Designing a minibinder against a Paracoccus DUF1217 protein

The target is a DUF1217 domain-containing protein from Paracoccus, possibly a single domain of it.

Target sequence: MQQSPLDAPKVQTILSLYEERSFEKNIGERYPEIELALNAQRELPQIAAMDVSENAKWYQILGSKSLRQIFEKAYGLGSSFSTLPIDRQLSEIKLKAEINSGSDTVGQFMQPEPLESLLQRYLLRNQISTTSTNLRFSTALTLLKS

The site spans several helices and their connecting loops, mixing hydrophobic side chains with polar and charged ones. The binder, a 77-residue minibinder, meets it with its first two helices.

Starting binder sequence: MSLLELFDRLYPVAKNPNEEEVLSKLVFIILKRYESLKDPESRRRVLDEGKKAIYRKVKDEEVARKAIDLVREYLSQ

In silico complex, binder last:
Amino acid sequence: MQQSPLDAPKVQTILSLYEERSFEKNIGERYPEIELALNAQRELPQIAAMDVSENAKWYQILGSKSLRQIFEKAYGLGSSFSTLPIDRQLSEIKLKAEINSGSDTVGQFMQPEPLESLLQRYLLRNQISTTSTNLRFSTALTLLKS
Amino acid sequence: MSLLELFDRLYPVAKNPNEEEVLSKLVFIILKRYESLKDPESRRRVLDEGKKAIYRKVKDEEVARKAIDLVREYLSQ
């Protein structure tokens, strides 16, 4: 069975990036930030869909080293964020979510657009090398878009 | 057991939204302190202090015990 059909522009973009990815195999081995972003693309909607309070979801994210790193970088929280008192960490990440993503909820990340924007911001702020930054950044963004 | 599975199993242990949030906060504290240490003895002390904190903040002893068992299971892998 062939792959499900997609919008023509998205399918063509995916196929072009697949060719580039084959050329740059082992992206995860060289660029662990892309692996983290792909993992977050999978996990954040799962957390967002849980039937619990939004604060509980934020604490779950903060307790995950990998997911916390996504938000720390994307929201510009800085290296001292993790030393803040717990209630300050919660209020700061919620404030940044409201400002940067449009809502102070984790639930927003069930939607593709806020999730993609978060991951795009994360990848941009990781300062990928100048030589291949734009290519790999474009590759990561298109993979995240589906 | 993944961290996602830990919370999937932890949330149903709570009997109301306040317990969900309190447990999530305490588990966050335990995990963060645990990851900041490499020494097995120091990590054991973090778990002991986390157990005490859960019993202090979670009045329902059955809920507290189940939460502690889940955290220990997650960290023992």
């Amino acid at each position: 069975m062939q792959q499900s059909p997609l919008d023509a522009p998205k399918v063509q973009t995916i196929l072009s990036l697949y060719e580039e990815r084959s050329f740059e195999k082992n992206i995860g081995e060289r660029y662990p930030e892309i692996e983290l972003a792909l993992n977050a693309q999978r996990e954040l909607p799962q957390i967002a869909a849980m039937d619990v309070s939004e604060n509980a979801k934020w604490y779950q994210i903060l307790g995950s080293k990998s997911l916390r790193q996504i938000f720390e970088k994307a929201y510009g929280l800085g290296s001292s964020f993790s030393t803040l008192p717990i209630d300050r960490q919660l209020s700061e990440i919620k404030l940044k979510a409201e400002i940067n993503s449009g809502s102070d909820t984790v639930g927003q990340f069930m939607q593709p657009e806020p999730l993609e924007s978060l991951l795009q911001r994360y990848l941009l702020r990781n300062q990928i090398s100048t030589t291949s930054t734009n290519l790999r950044f474009s590759t990561a963004l298109t993979l995240l878009k589906s | 057991m993944s961290l996602l599975e830990l919370f999937d199993r932890l949330y149903p242990v709570a009997k109301n939204p306040n317990e969900e949030e309190v447990l999530s906060k305490l588990v966050f504290i335990i995990l963060k302190r645990y990851e900041s240490l490499k020494d097995p003895e120091s990590r054991r002390r973090v778990l002991d202090e986390g157990k005490k904190a859960i019993y202090r903040k979670v009045k329902d002893e059955e809920v507290a015990r189940k939460a502690i068992d889940l955290v220990r299971e997650y960290l023992s892998q």

All structures and binding effects here come from computation, and none has been measured. Each candidate is built from and compared with the current lead, initially the starting binder. Edits always refer to binder residues.

1. What happens with Leu4→Met in helix 1, plus Lys25→Met and Ile29→Val in helix 2? The candidate ranks worse, with no reliable binding pose. In the lead, Leu4 touches the target's Gln46, Ile47 and Met50, while Lys25 and Ile29 meet its Ile86. Methionine cannot reproduce Lys25's salt bridge to target Asp87, which may contribute.

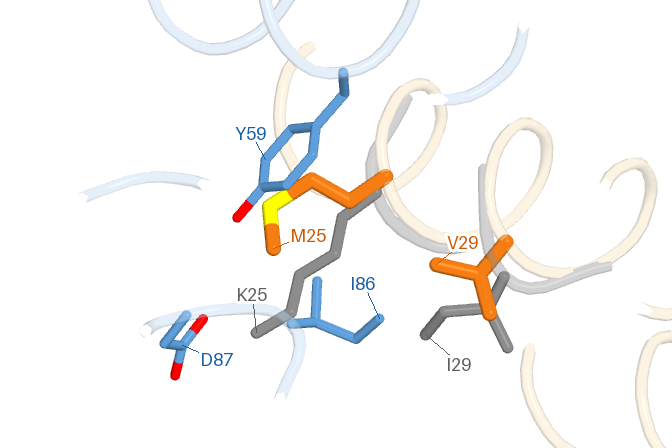
Lys25→Met and Ile29→Val overlaid on the lead's pose near Tyr59, Ile86 and Asp87, with old side chains gray, new ones orange and target residues blue. Each close-up shows one of several predicted models, with close polar atoms joined by dashes; the text counts only contacts that most of the models share.

2. How do Phe7→Leu in helix 1 and Lys32→Leu and Glu35→Arg in helix 2 fare? Predicted affinity decreases, and the pose becomes uncertain. Phe7 normally rests on target Gln60, and Lys32 hydrogen-bonds to the backbone of target Ser82. Reversing Glu35's charge could turn its salt bridge with target Arg68 into repulsion.

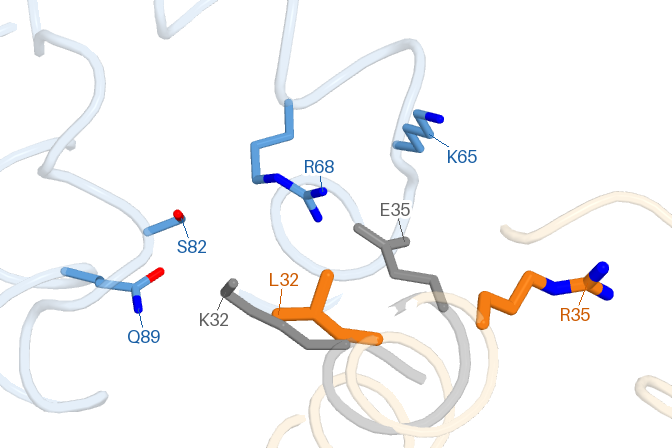
Lys32→Leu and Glu35→Arg overlaid near target Lys65, Arg68 and Ser82.

3. What about Lys25→Asn, Lys32→Met and Glu35→Ala? This candidate scores far below the lead and has no dependable pose. The edits remove the charges that pair with target Asp87 and Arg68, along with the amine that bonds to Ser82, though their separate costs are unknown.

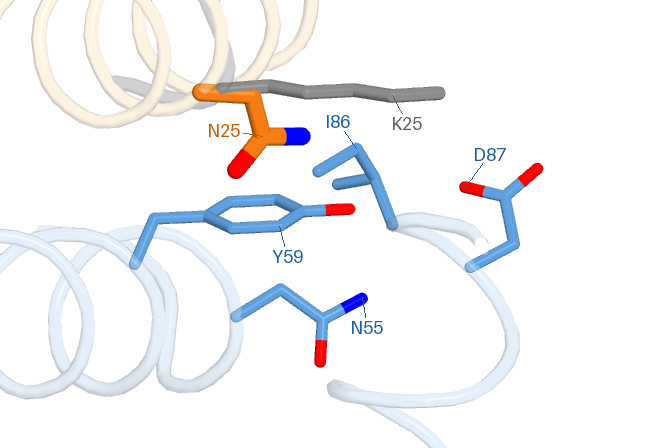
Lys25→Asn overlaid near target Tyr59, Ile86 and Asp87.

4. What does Leu3→Glu do, at the start of helix 1? It is predicted to weaken binding, leaving the placement unclear. Leu3 lies against target Ser64, and a carboxylate may be costly to shield from water there.

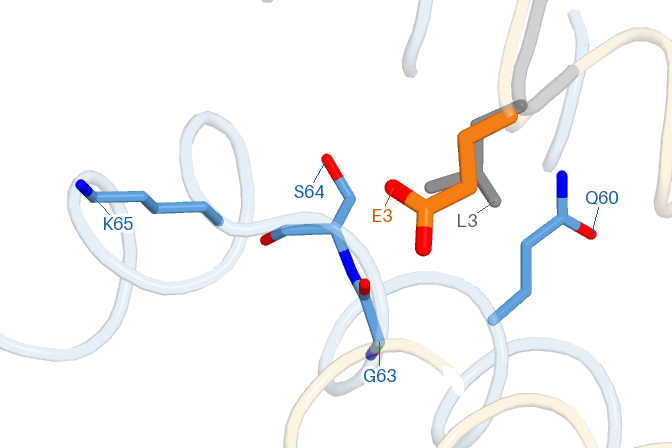
Leu3→Glu overlaid near target Gly63, Ser64 and Lys65.

5. Where do Phe7→Asp, Asp8→Asn and Glu21→Arg leave the binder? It ranks far worse, without a convincing pose. Asp8 only grazes target Met50, so likelier causes are losing Phe7's ring or disturbing Glu21, which reaches from helix 2 to hydrogen-bond with target Asn55.

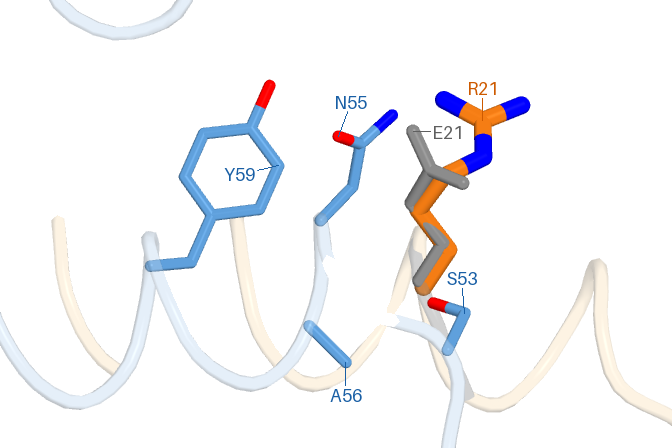
Glu21→Arg overlaid near target Asn55 and Tyr59.

6. How does Phe7→Gln perform alone? It underperforms in silico, and no clear pose emerges. Although the neighbouring target Gln60 is polar, it seems to prefer a broad ring to another flexible amide.

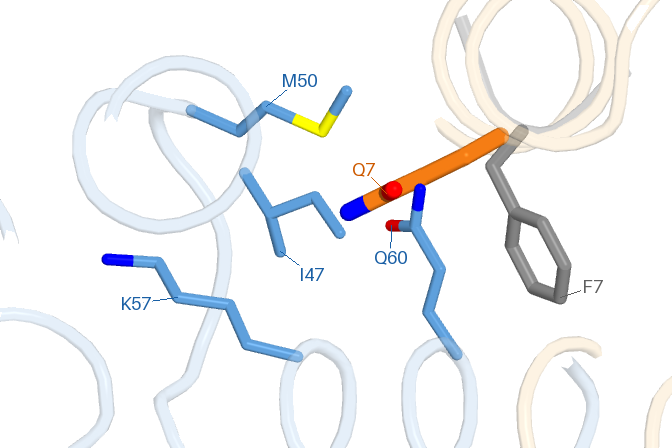
Phe7→Gln overlaid near target Met50 and Gln60.

7. What follows from Leu3→Pro, with Asn18→Gly and Phe28→Tyr in helix 2? The candidate ranks better and becomes the lead, carrying all three edits forward. Tyr28 keeps phenylalanine's packing against target Tyr59, Leu62, Gly63 and Ile86, and adds a hydrogen bond to Gln89. Pro3 still touches target Ser64, position 18 has no lasting contact, and Leu4 leaves target Met50. The new bond is a plausible contributor, but no edit is isolated.

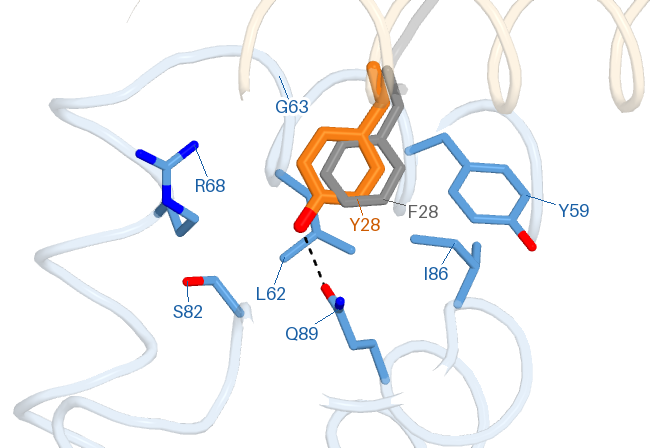
Phe28→Tyr among target Tyr59, Leu62, Gly63, Ile86 and Gln89.

8. What is the effect of Tyr28→Asp? Predicted affinity decreases sharply, with no trustworthy pose. A short, charged side chain probably can neither cover the target's largely hydrophobic patch around Leu62 and Ile86 nor reach Gln89.

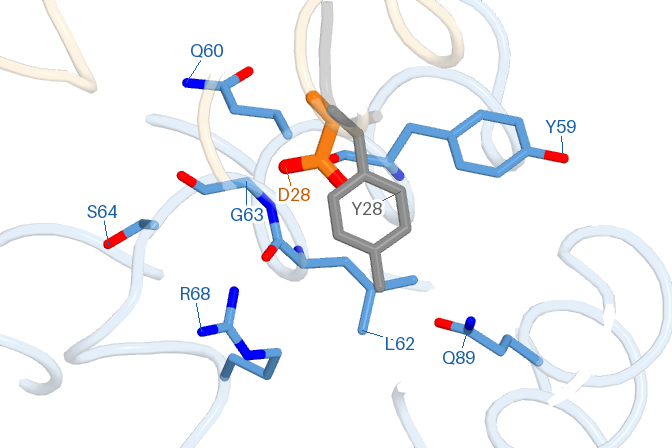
Tyr28→Asp overlaid near target Tyr59, Leu62 and Gln89.

9. How does the binder respond to Phe7→Tyr, with Ser24→Gly and Leu31→Lys in helix 2? It scores far below the lead, and its pose is unresolved. The edits add a hydroxyl near target Gln60, remove the side chain touching Ala56 and Tyr59, and put a charge where Leu31 brushes Gly63. Glycine may also loosen the helix.

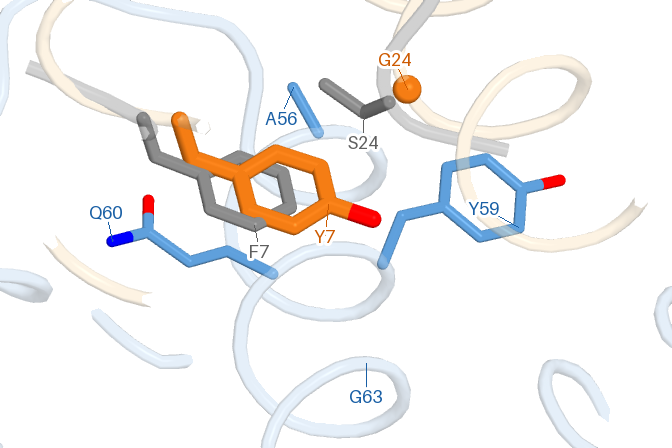
Phe7→Tyr and Ser24→Gly near target Ala56, Tyr59, Gln60 and Gly63.

10. What comes of Glu20→Gln, Glu21→Arg and Lys25→Arg, all in helix 2? They are predicted to weaken binding greatly, and no firm pose remains. The original residues contact target Val52, Asn55 and the Tyr59, Ile86 and Asp87 cluster, respectively. Bulkier arginines or the more positive charge may fit this stretch poorly.

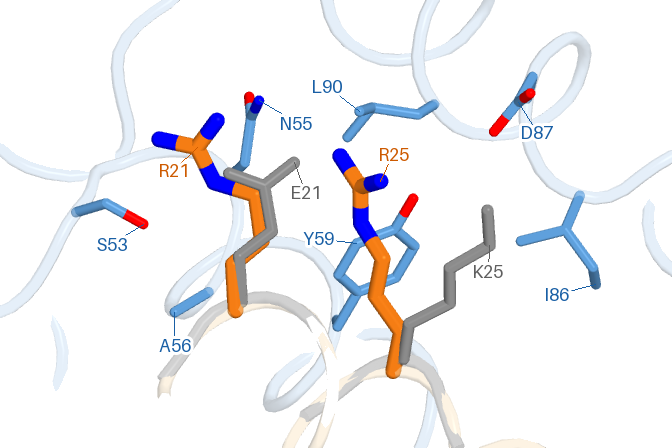
Glu21→Arg and Lys25→Arg overlaid near target Asn55, Tyr59 and Asp87.

11. What does Leu4→Asn do alone? It outperforms the lead in silico by a wide margin and replaces it. Leu4 lies against target Glu43 and Ile47, whereas Asn4 keeps the Ile47 contact and hydrogen-bonds to Glu43 and Gln60. An amide can both donate and accept, which likely suits these polar neighbours. Binder Phe7 also gains contact with target Tyr59 and Gly63, and Asp8 with Met50.

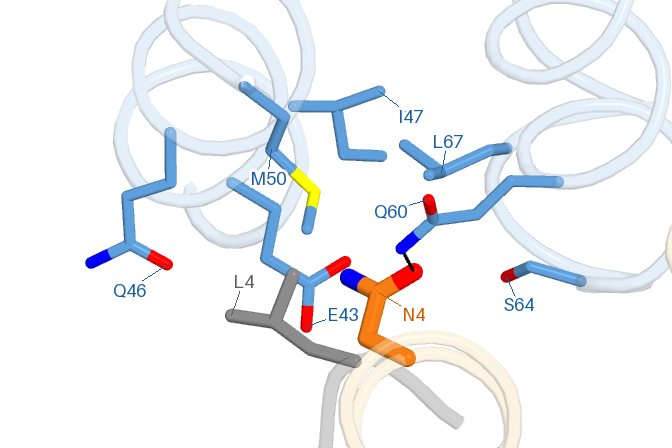
Leu4→Asn beside target Glu43, Ile47 and Gln60.

12. How do Asp8→His, Tyr28→Gln and Leu31→Arg compare? Together they rank far worse. His8 preserves contact with target Met50 and Gln60, but Gln28 loses Leu62 and Gln89. Gln28 and Arg31 bond to the target backbone at Tyr59 and Gly63, respectively, while Pro3 loses its Ser64 contact and Phe7 leaves Tyr59 and Gly63. The new hydrogen bonds apparently cannot repay the lost packing.

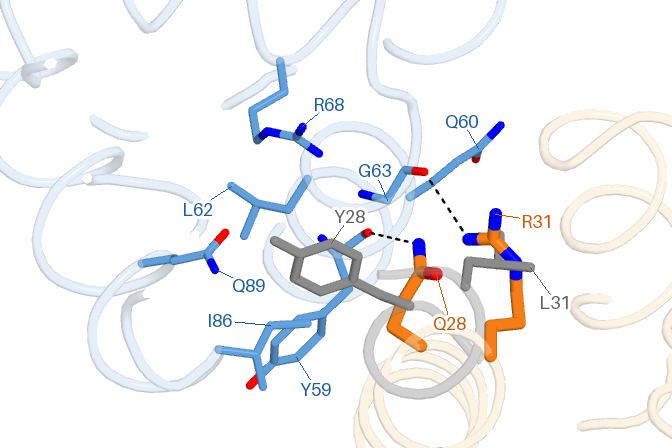
Tyr28→Gln and Leu31→Arg near target Tyr59, Leu62, Gly63 and Gln89.

13. What about Lys32→Arg alone? Predicted affinity is essentially unchanged, so the lead keeps lysine. Both long, positive side chains simply rest against target Ser82.

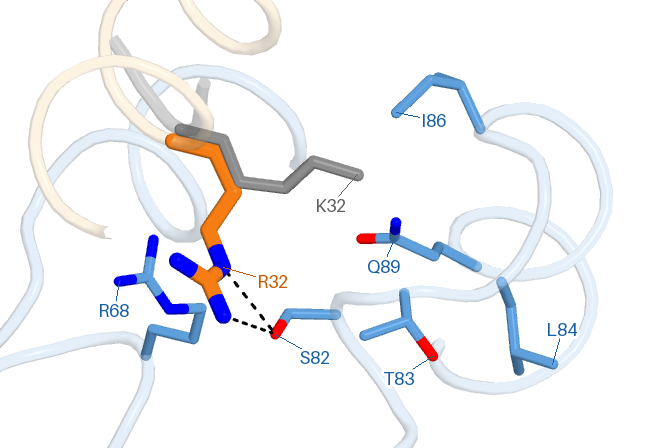
Lys32→Arg near target Arg68 and Ser82.

14. What results from Pro3→Gln, Lys25→Trp and Lys32→Gln? The candidate underperforms badly in silico and finds no reliable pose. The replaced residues at 3 and 32 touch target Ser64 and Ser82. Tryptophan forfeits the Asp87 salt bridge and may crowd target Tyr59 and Ile86.

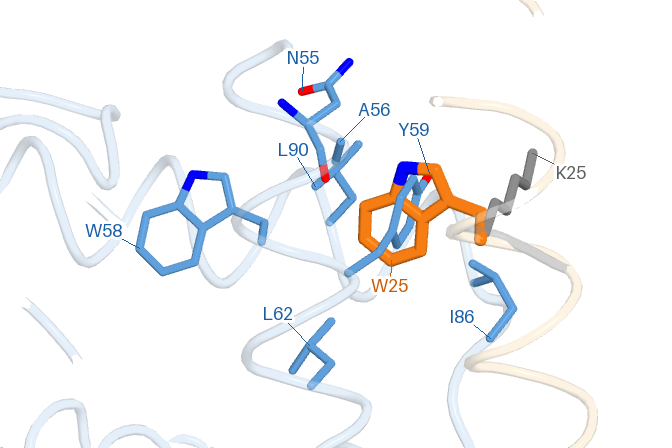
Lys25→Trp overlaid near target Trp58, Tyr59 and Ile86.

15. How does Pro12→Lys in helix 1 fare alongside Ser24→Ala and Lys32→Arg? The candidate scores above the lead and takes over with all three edits. Ala24 keeps serine's contacts with target Ala56 and Tyr59, Lys12 has no lasting contact, and Arg32 approaches the like-charged target Arg68. Tyr11 gains packing on target Ala56, while Phe7 loses Tyr59 and Asp8 loses Met50 and Gln60. These shifts do not clearly explain the gain. Since Lys32→Arg alone is neutral, the greater helix preference of Lys12 and Ala24 may matter.

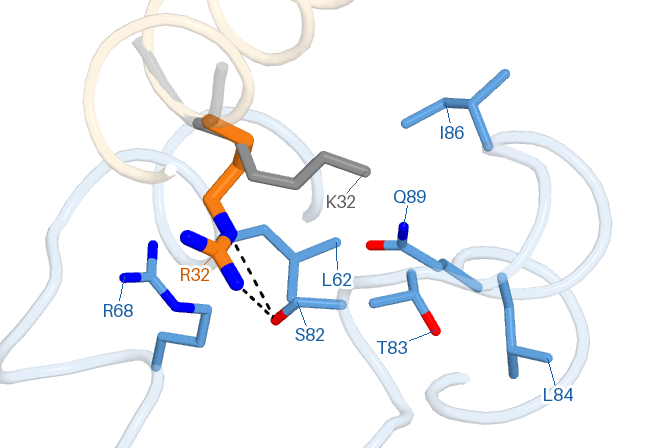
Lys32→Arg beside target Arg68 and Ser82.

16. What happens with Tyr11→Ser in helix 1, Ile29→Tyr and Arg32→Glu? Predicted affinity decreases steeply, and the pose is uncertain. Tyr11 packs against target Met50, Val52, Ala56 and Gln60, hydrogen-bonding to Gln60 and the Ala56 backbone. Serine is probably too short to substitute, though Tyr29 might also crowd target Ile86. Any attraction between Glu32 and target Arg68 fails to compensate.

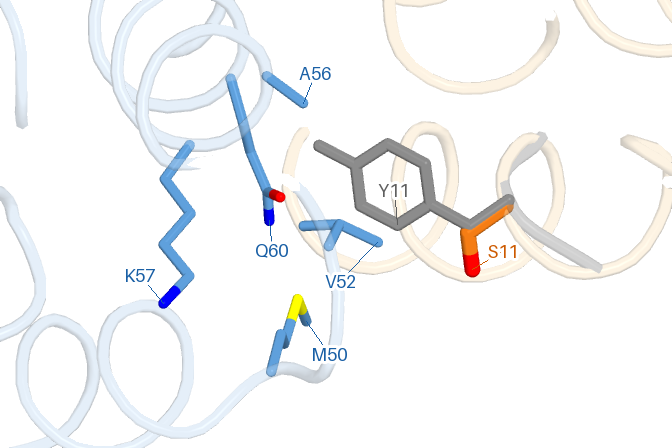
Tyr11→Ser overlaid near target Met50, Val52, Ala56 and Gln60.

17. What does Arg32→Ser change? The candidate ranks about level, so the lead keeps arginine. Ser32 drops the like-charge contact with target Arg68 and only skims Ser82, while Phe7 regains target Tyr59. Position 32 appears to contribute little overall.

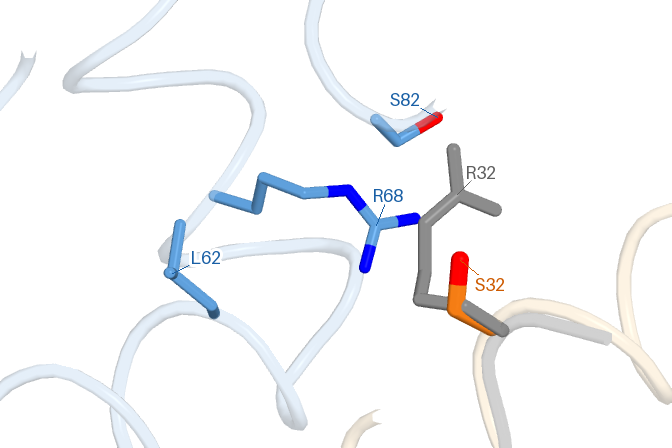
Arg32→Ser near target Arg68 and Ser82.

18. How does Phe7→Ile perform? It is predicted to weaken binding greatly, with no credible pose. Phe7 lies across target Gln60 and Gly63, and branched isoleucine probably cannot match that flat surface. Hydrophobicity alone seems insufficient.

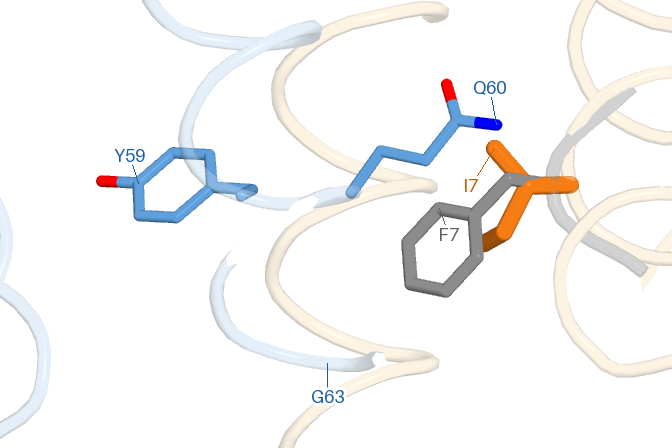
Phe7→Ile overlaid near target Tyr59, Gln60 and Gly63.

The best design is candidate 15, which ranks far better than the starting binder and has a confidently predicted interface. It carries Leu3→Pro, Leu4→Asn, Pro12→Lys, Asn18→Gly, Ser24→Ala, Phe28→Tyr and Lys32→Arg.

Final binder sequence: MSPNELFDRLYKVAKNPGEEEVLAKLVYIILRRYESLKDPESRRRVLDEGKKAIYRKVKDEEVARKAIDLVREYLSQ

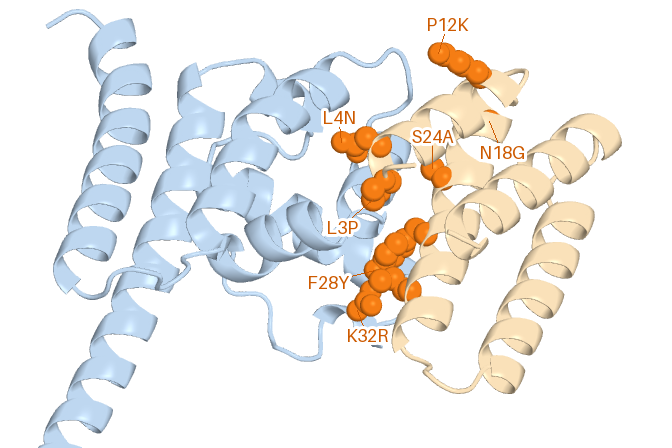
The whole final complex, with the target pale blue, the binder pale orange and side chains that differ from the start as orange spheres.

The predictions favor aromatic side chains along the target helix running from Ala56 to Gly63. Binder Phe7 covers Gln60 and Gly63, Tyr11 reaches Met50 and Val52, and Tyr28 spans Tyr59, Leu62 and Ile86 while bonding to Gln89. The clearest single gain comes from asparagine at binder position 4, linking target Glu43 and Gln60. Small Ala24 fits against target Ala56 and Tyr59, and position 32 tolerates lysine, arginine or serine.

The predictions also favor keeping binder Glu21 by target Asn55, Lys25 by Tyr59 and Ile86, and Glu35 by Arg68, although these positions, like Tyr11, are only ever changed in combination. They argue against glutamate at binder position 3, glutamine or isoleucine at 7, aspartate at 28, and, more broadly, giving up the aromatic rings.